Student: The target is a C-type lectin from Caenorhabditis elegans: MYFKMYFSMFMTLCLFGHVEAKCLANTPPQETTSSSAGGCMETYTPECGNLTSLFDYEFLTLLTSEQDGCTVFSCPRGLRPLVHASFENTELPKPTDIIQDTFIIVARYSWGQVEDMLSQFGIECDGDKWKVTKYLLGIHYATPDKEFRNLGRDGSYDGMKTEVMQMTCSTAHLPGD

The starting minibinder is: MTEEEFKVILEYIEENLETLPTVEIGGEEYYVAPPFPFPNFLGALVVKKVNGELEAYYAVLPKEKIKKR

Backbone model:
Amino acid sequence: MYFKMYFSMFMTLCLFGHVEAKCLANTPPQETTSSSAGGCMETYTPECGNLTSLFDYEFLTLLTSEQDGCTVFSCPRGLRPLVHASFENTELPKPTDIIQDTFIIVARYSWGQVEDMLSQFGIECDGDKWKVTKYLLGIHYATPDKEFRNLGRDGSYDGMKTEVMQMTCSTAHLPGD
Amino acid sequence: MTEEEFKVILEYIEENLETLPTVEIGGEEYYVAPPFPFPNFLGALVVKKVNGELEAYYAVLPKEKIKKR
């Protein structure tokens, strides 16, 4: 077993942990990629099937809410969206220093605003697979030293497609993140 | 990451502590926050209470060491 420890010099008291319930937070309207009326981002197509079958619920409570008549999936406050993927099923170049073919794609932590996790990854159905097309924070993969390396934060991967193996929300705090 | 942001993460962990799996490291039990799984190991924050406060550490763990709840 190999691990790194970051000792926090700020001891955190157990604060009042009640969060205002799912989805009643006042959300500033941002009309970036919000779907048109009747044009919500689809989570089912005959070709790709049901996107939600790729969600990992083991460690997570996924939040749902409504924006402009569309269902929005998001992570609870304090978590970040994460896609699990493989270098065998991606247009991204495979690094030479991987310990395994799997890698992760993360998005911004939810700090109190509902953030649409599908739009952060640019999820789309391509052929018969759901794909990531946006890499806001790049990708992370494991090296032989059991460390995570970050690539593509500069936007160089945007537009390249990666098959989604699994989606989740995580507290994964990556070194150098 | 700011101190305020990290406190939000710990708030989530504390609110959900009773449902988190655990791992033993160096003879001490830690709760395992929602991880990012790989086929052979997990990367996760691991958390224990010290004097009524949560301390969090980043760990890379073999999956078989996780005790489910």

Tutor: All the structures and binding outcomes here are computed predictions, not laboratory measurements.

Student: What does Phe36Trp do to the binder?

Tutor: This mutant is predicted to bind better and becomes the parent. The starting design has no reliable placement on the target, whereas Trp36, in the third strand, rests against target Ile104, Phe148 and Ala172. Its larger ring probably covers that nonpolar patch more fully.

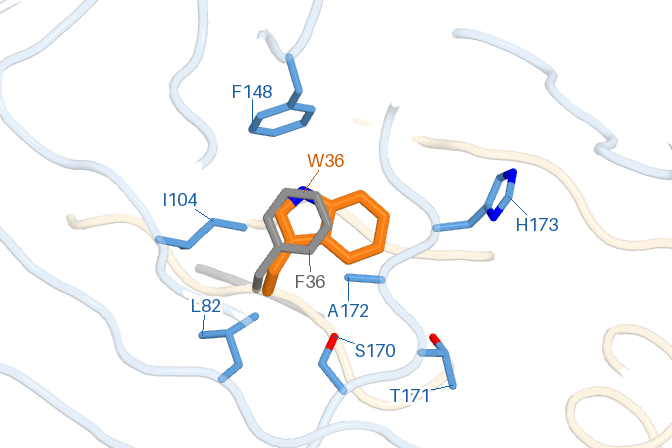
Phe36Trp near target Ile104, Phe148 and Ala172, with the old side chain gray, the new one orange and the target's residues blue. Dashes in these pictures mark polar contacts in a single prediction; the text follows the consensus of the predictions, so the two can differ.

Student: What about Glu55Gln together with Leu61Val?

Tutor: The pair is predicted to bind worse. Neither fifth-strand position touches the target consistently, before or after, but the binder shifts, parting its Pro39 from target Thr102 and its Tyr58 from target Tyr6. The two edits' effects cannot be separated.

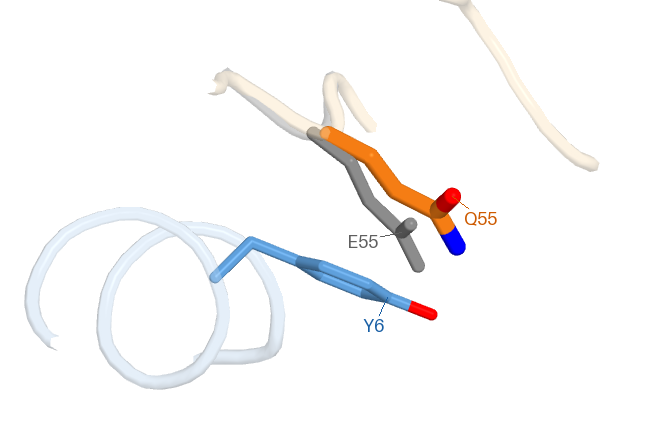
Glu55Gln near target Tyr6, with the old binder overlaid on the new pose.

Student: And Val8Glu?

Tutor: Predicted binding is far worse. Val8, in the first helix, lies against target Arg77 and Trp111, and with glutamate the binder finds no convincing position. Despite the nearby arginine, this spot seems to suit a compact nonpolar group more than a negative charge.

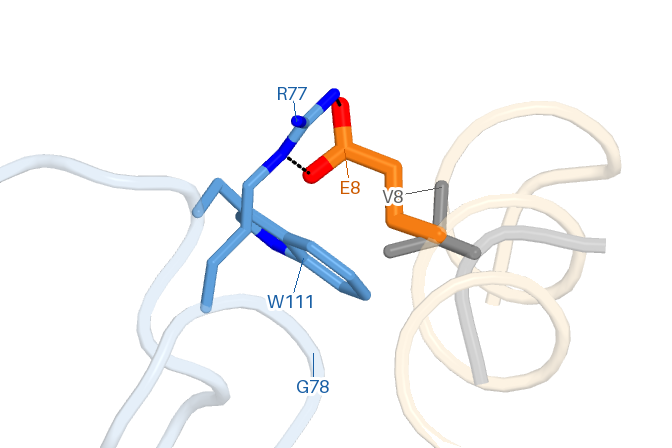
Val8Glu beside target Arg77, Gly78 and Trp111.

Student: How does Lys68His fare?

Tutor: It is predicted to bind better, so His68 is carried forward. In this loop, the lysine touches target Glu58 and hydrogen-bonds to its backbone. With the binder repositioned, histidine also touches and hydrogen-bonds to Glu58, and reaches target Phe59 as well. Its ring plausibly serves both a polar and an aromatic neighbor.

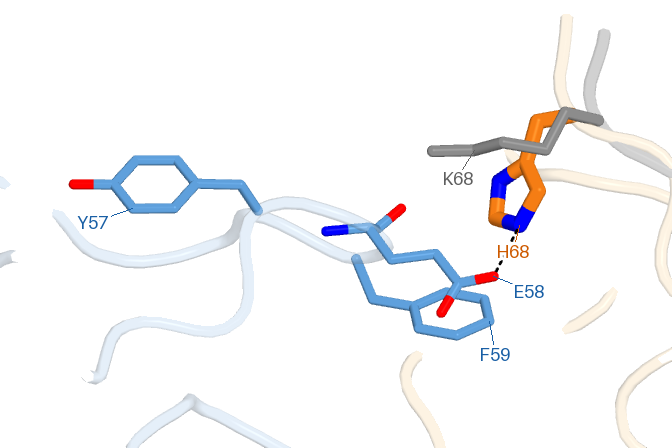
Lys68His beside target Tyr57, Glu58 and Phe59.

Student: What happens with Pro34Glu?

Tutor: The mutant is predicted to bind far worse, with no dependable placement. The parent's Pro34 nestles against target Thr61 and Leu79, while its backbone hydrogen-bonds to target Ser170 and Thr171. Proline's rigidity may hold the loop ready for those bonds, and glutamate would bring both flexibility and charge.

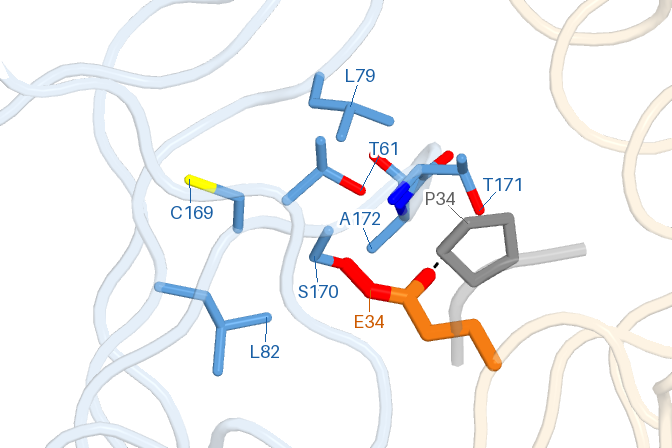
Pro34Glu near target Thr61, Leu79, Ser170 and Thr171.

Student: And Leu42Ser?

Tutor: Binding is predicted to be far worse. Leu42, in the fourth strand, leans on target Phe59, and with serine the binder's position becomes uncertain. A small polar side chain probably cannot cover that aromatic ring.

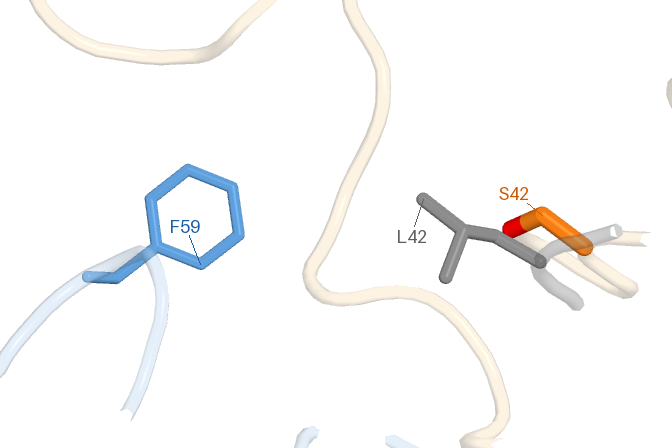
Leu42Ser beside target Phe59.

Student: What does Leu54Arg do?

Tutor: It too is predicted to bind far worse. Leu54, in the fifth strand, only grazes target Met11. Arginine meets target Phe3 instead, but the binder moves and its Ile9 leaves target Trp111. The new contact apparently does not make up for the rearrangement.

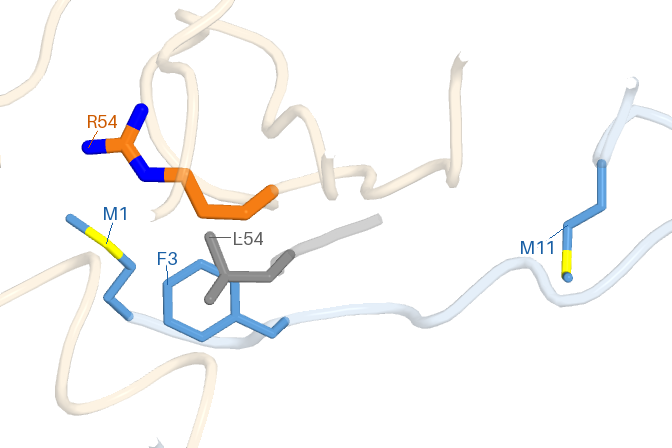
Leu54Arg near target Met1, Phe3 and Met11.

Student: How about Leu10Met?

Tutor: The prediction is worse binding. Neither side chain at this helix position holds a contact with the target. The binder shifts, its Phe6 and Phe41 gain contacts with target Phe16 and Gln100 respectively, and its Pro37 backbone hydrogen-bonds to target His84. These gains leave the decline unexplained.

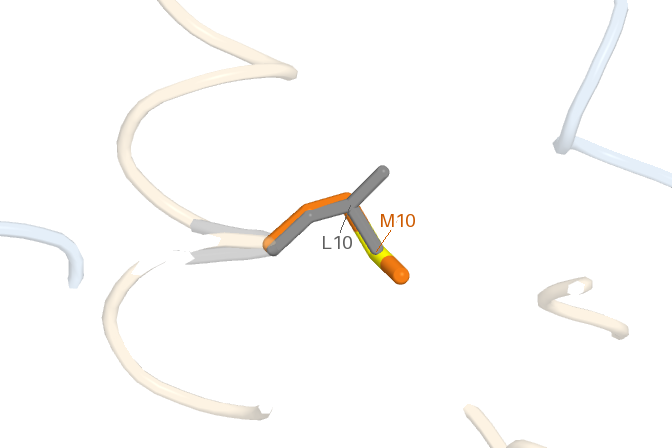
Leu10Met, with the old binder overlaid on the new pose and no target residue close enough to draw.

Student: And Tyr12Ile with Pro39Leu?

Tutor: Together they are predicted to bind far worse. In the parent, the helix's Tyr12 sits against target Pro76 and Leu79, and the loop's Pro39 against target Gln100 and Thr102. The mutant has no reliable placement. Losing the broad tyrosine ring could matter, but this pair cannot tell us which edit is responsible.

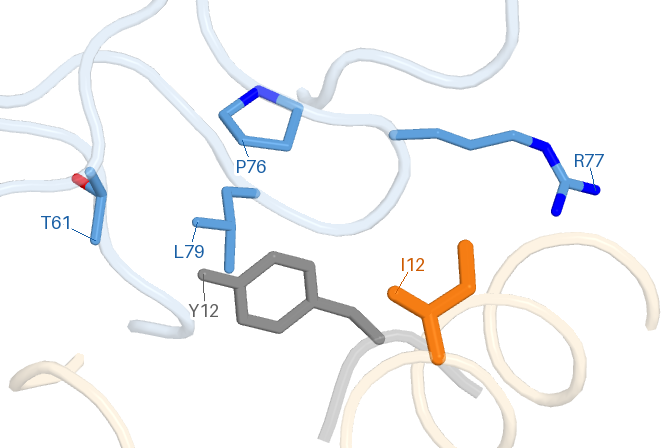
Tyr12Ile near target Pro76 and Leu79, with the mutant overlaid on the parent's pose.

Student: What comes of Phe38Gly?

Tutor: It is predicted to bind worse. Phe38, in the third strand, presses against target Gln100 and Phe148, while glycine only brushes target His84, Gln100 and Thr102. The binder shifts and its Ile25 finds target Phe7, but that seems a poor trade for the ring.

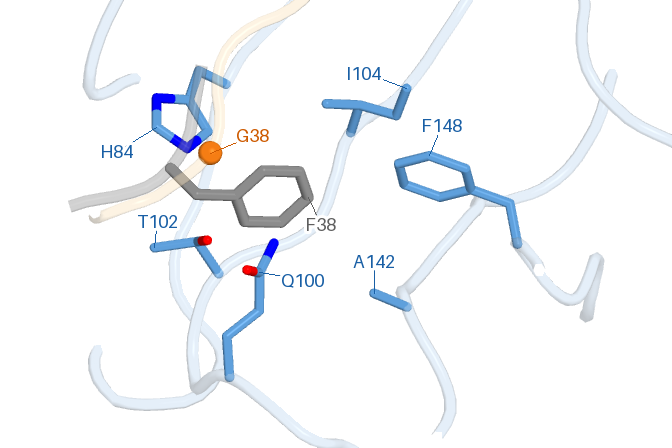
Phe38Gly near target His84, Gln100, Thr102 and Phe148.

Student: And Phe38Glu, at the same position?

Tutor: Predicted binding is again worse than the parent's. The binder moves, and glutamate hardly reaches target Gln100 and misses Phe148. Both replacements suggest that this site favors a large nonpolar surface.

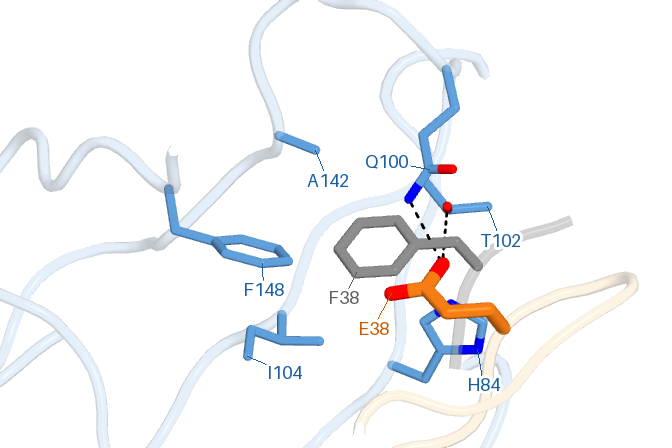
Phe38Glu near target Gln100 and Phe148.

Student: What about Leu61Gln?

Tutor: This mutant is predicted to bind far worse and finds no convincing position. Leu61 has no lasting target contact, so contacts don't explain it. Leucine may support the binder's own fold, which would also fit the earlier pair containing Leu61Val.

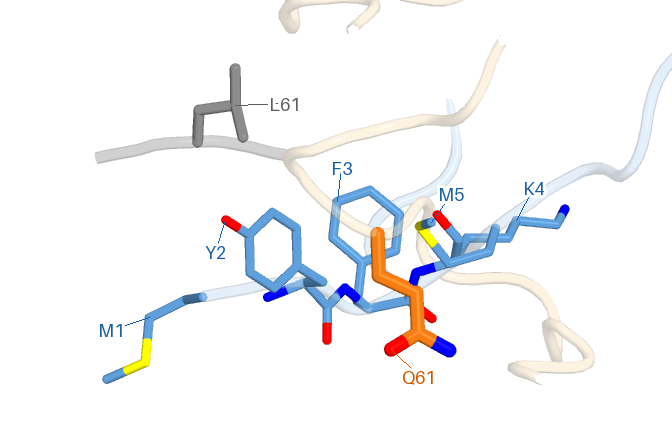
Leu61Gln near target Met1 through Met5, with the mutant overlaid on the parent's pose.

Student: How does Leu54Val compare?

Tutor: It is predicted to bind worse than the parent. The light touch on target Met11 disappears and the binder shifts. Since valine and arginine both fall short, leucine's particular shape may help position the binder, though so faint a contact explains little.

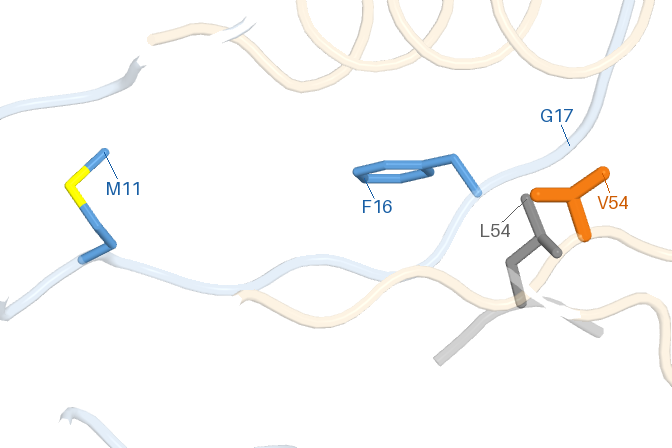
Leu54Val near target Met11, Phe16 and Gly17.

Student: What does Val8Glu do in the current parent?

Tutor: Predicted binding is far worse, as before. Valine's contacts with target Arg77 and Trp111 give way to an uncertain placement, so having His68 does not rescue the edit.

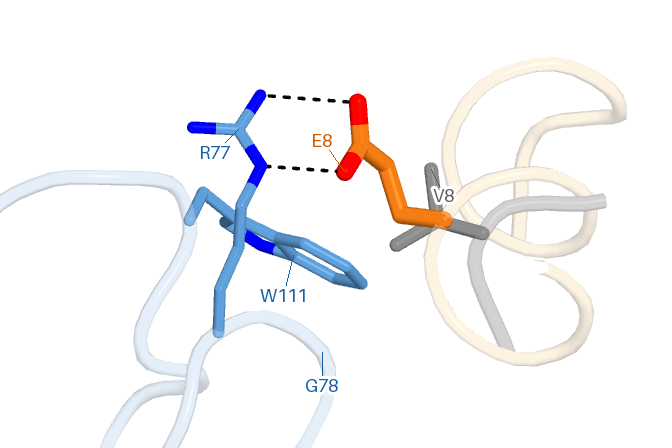
Val8Glu in the His68 parent, beside target Arg77, Gly78 and Trp111.

Student: And Pro39Leu with Phe41Trp?

Tutor: This pair is predicted to bind far better, and both edits join the parent. Where Pro39 lay against target Gln100 and Thr102, Leu39 touches target Lys146 and hydrogen-bonds to Gln100 through its backbone. In the fourth strand, Phe41 only skimmed Gln100, whereas Trp41 rests on target Met1 and Tyr2.

As the binder resettles, its Pro37 gains target Ile104, its Phe38 trades Gln100 for Lys146, and its Pro34 loses the bond to target Ser170. Leucine offers a backbone NH that proline lacks, and tryptophan a broader surface, so either could help. Neither earns the credit alone, and Pro39Leu was also in the far worse pair with Tyr12Ile.

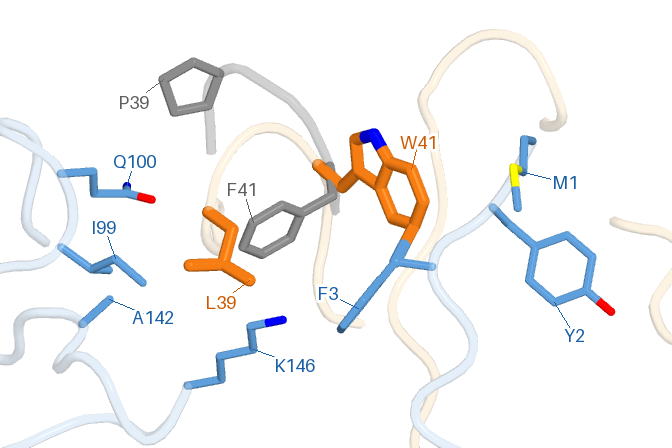
Pro39Leu and Phe41Trp near target Met1, Tyr2, Gln100 and Lys146, with the old binder overlaid on the new pose.

Student: What does Tyr57Arg change?

Tutor: It is predicted to bind about equally well, so the parent keeps Tyr57. The binder shifts, but neither residue at this fifth-strand position steadily touches the target, which may explain the tolerance.

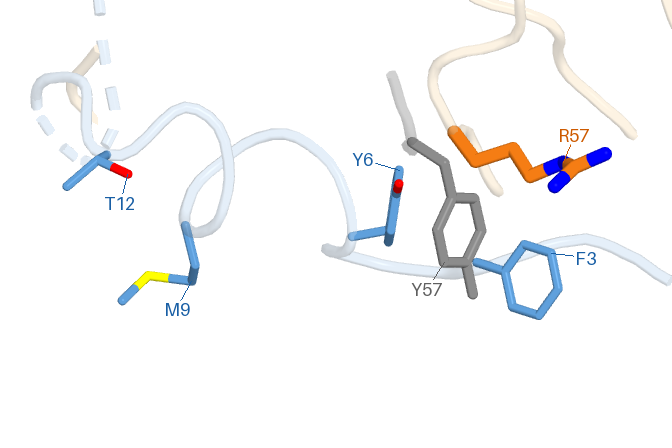
Tyr57Arg near target Phe3, Tyr6, Met9 and Thr12.

Student: And Met1Glu with Phe38Ala?

Tutor: The mutant is predicted to bind worse. The binder's Met1 lies against target Tyr109 and His173 and shares a backbone hydrogen bond with target Asp177, none of which glutamate keeps. Phe38 spans target Lys146, Glu147 and Phe148, while alanine retains only Phe148.

The binder moves: its Glu4 meets target Trp111, its Pro34 regains the bond to target Ser170, and its Ile9 leaves target Gly78. The result fits the other Phe38 replacements, but either edit could contribute.

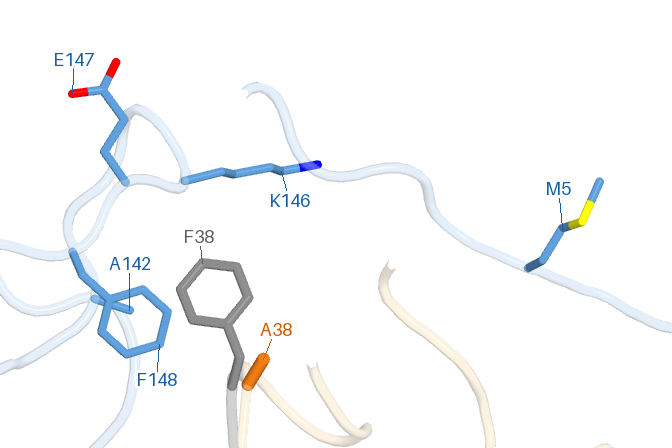
Phe38Ala near target Lys146, Glu147 and Phe148.

Student: Which design comes out best overall?

Tutor: The one carrying Phe36Trp, Pro39Leu, Phe41Trp and Lys68His. It has a confidently modelled interface and is predicted to bind far better than the start.

Its sequence is: MTEEEFKVILEYIEENLETLPTVEIGGEEYYVAPPWPFLNWLGALVVKKVNGELEAYYAVLPKEKIKHR

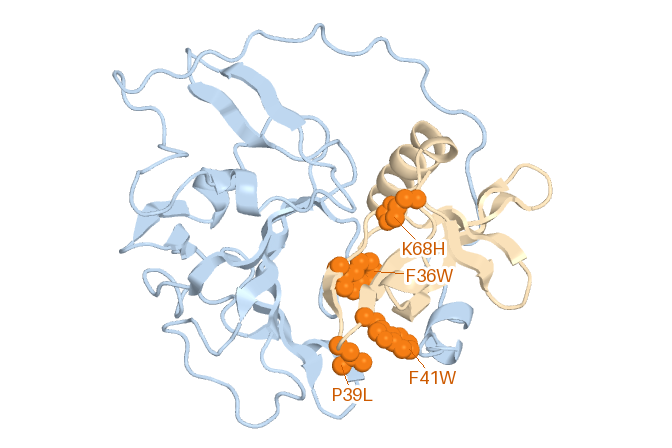
The whole final complex, with the target pale blue, the binder pale orange and the side chains that differ from the start as orange spheres.

Student: So what does this target want from a binder?

Tutor: The predictions favor large aromatic side chains around target Phe148, supplied by the binder's Trp36 and Phe38, with a rigid Pro34 hydrogen-bonding through its backbone to target Thr171. They also favor the binder's Leu39 and Trp41 as a pair, reaching target Gln100, Lys146, Met1 and Tyr2.

On the binder's helix, they favor a compact nonpolar Val8 against target Arg77 and Trp111. Tyr12 covers target Pro76 and Leu79, though no mutant isolates its contribution. At target Phe59, they favor the binder's nonpolar Leu42 and the ring of His68, which also hydrogen-bonds to target Glu58.

They argue against glutamate at binder positions 8, 34 and 38, and against small side chains at 38 and 42. They also favor keeping the binder's Leu10, Leu54 and Leu61, so a residue with little target contact is not necessarily free to change.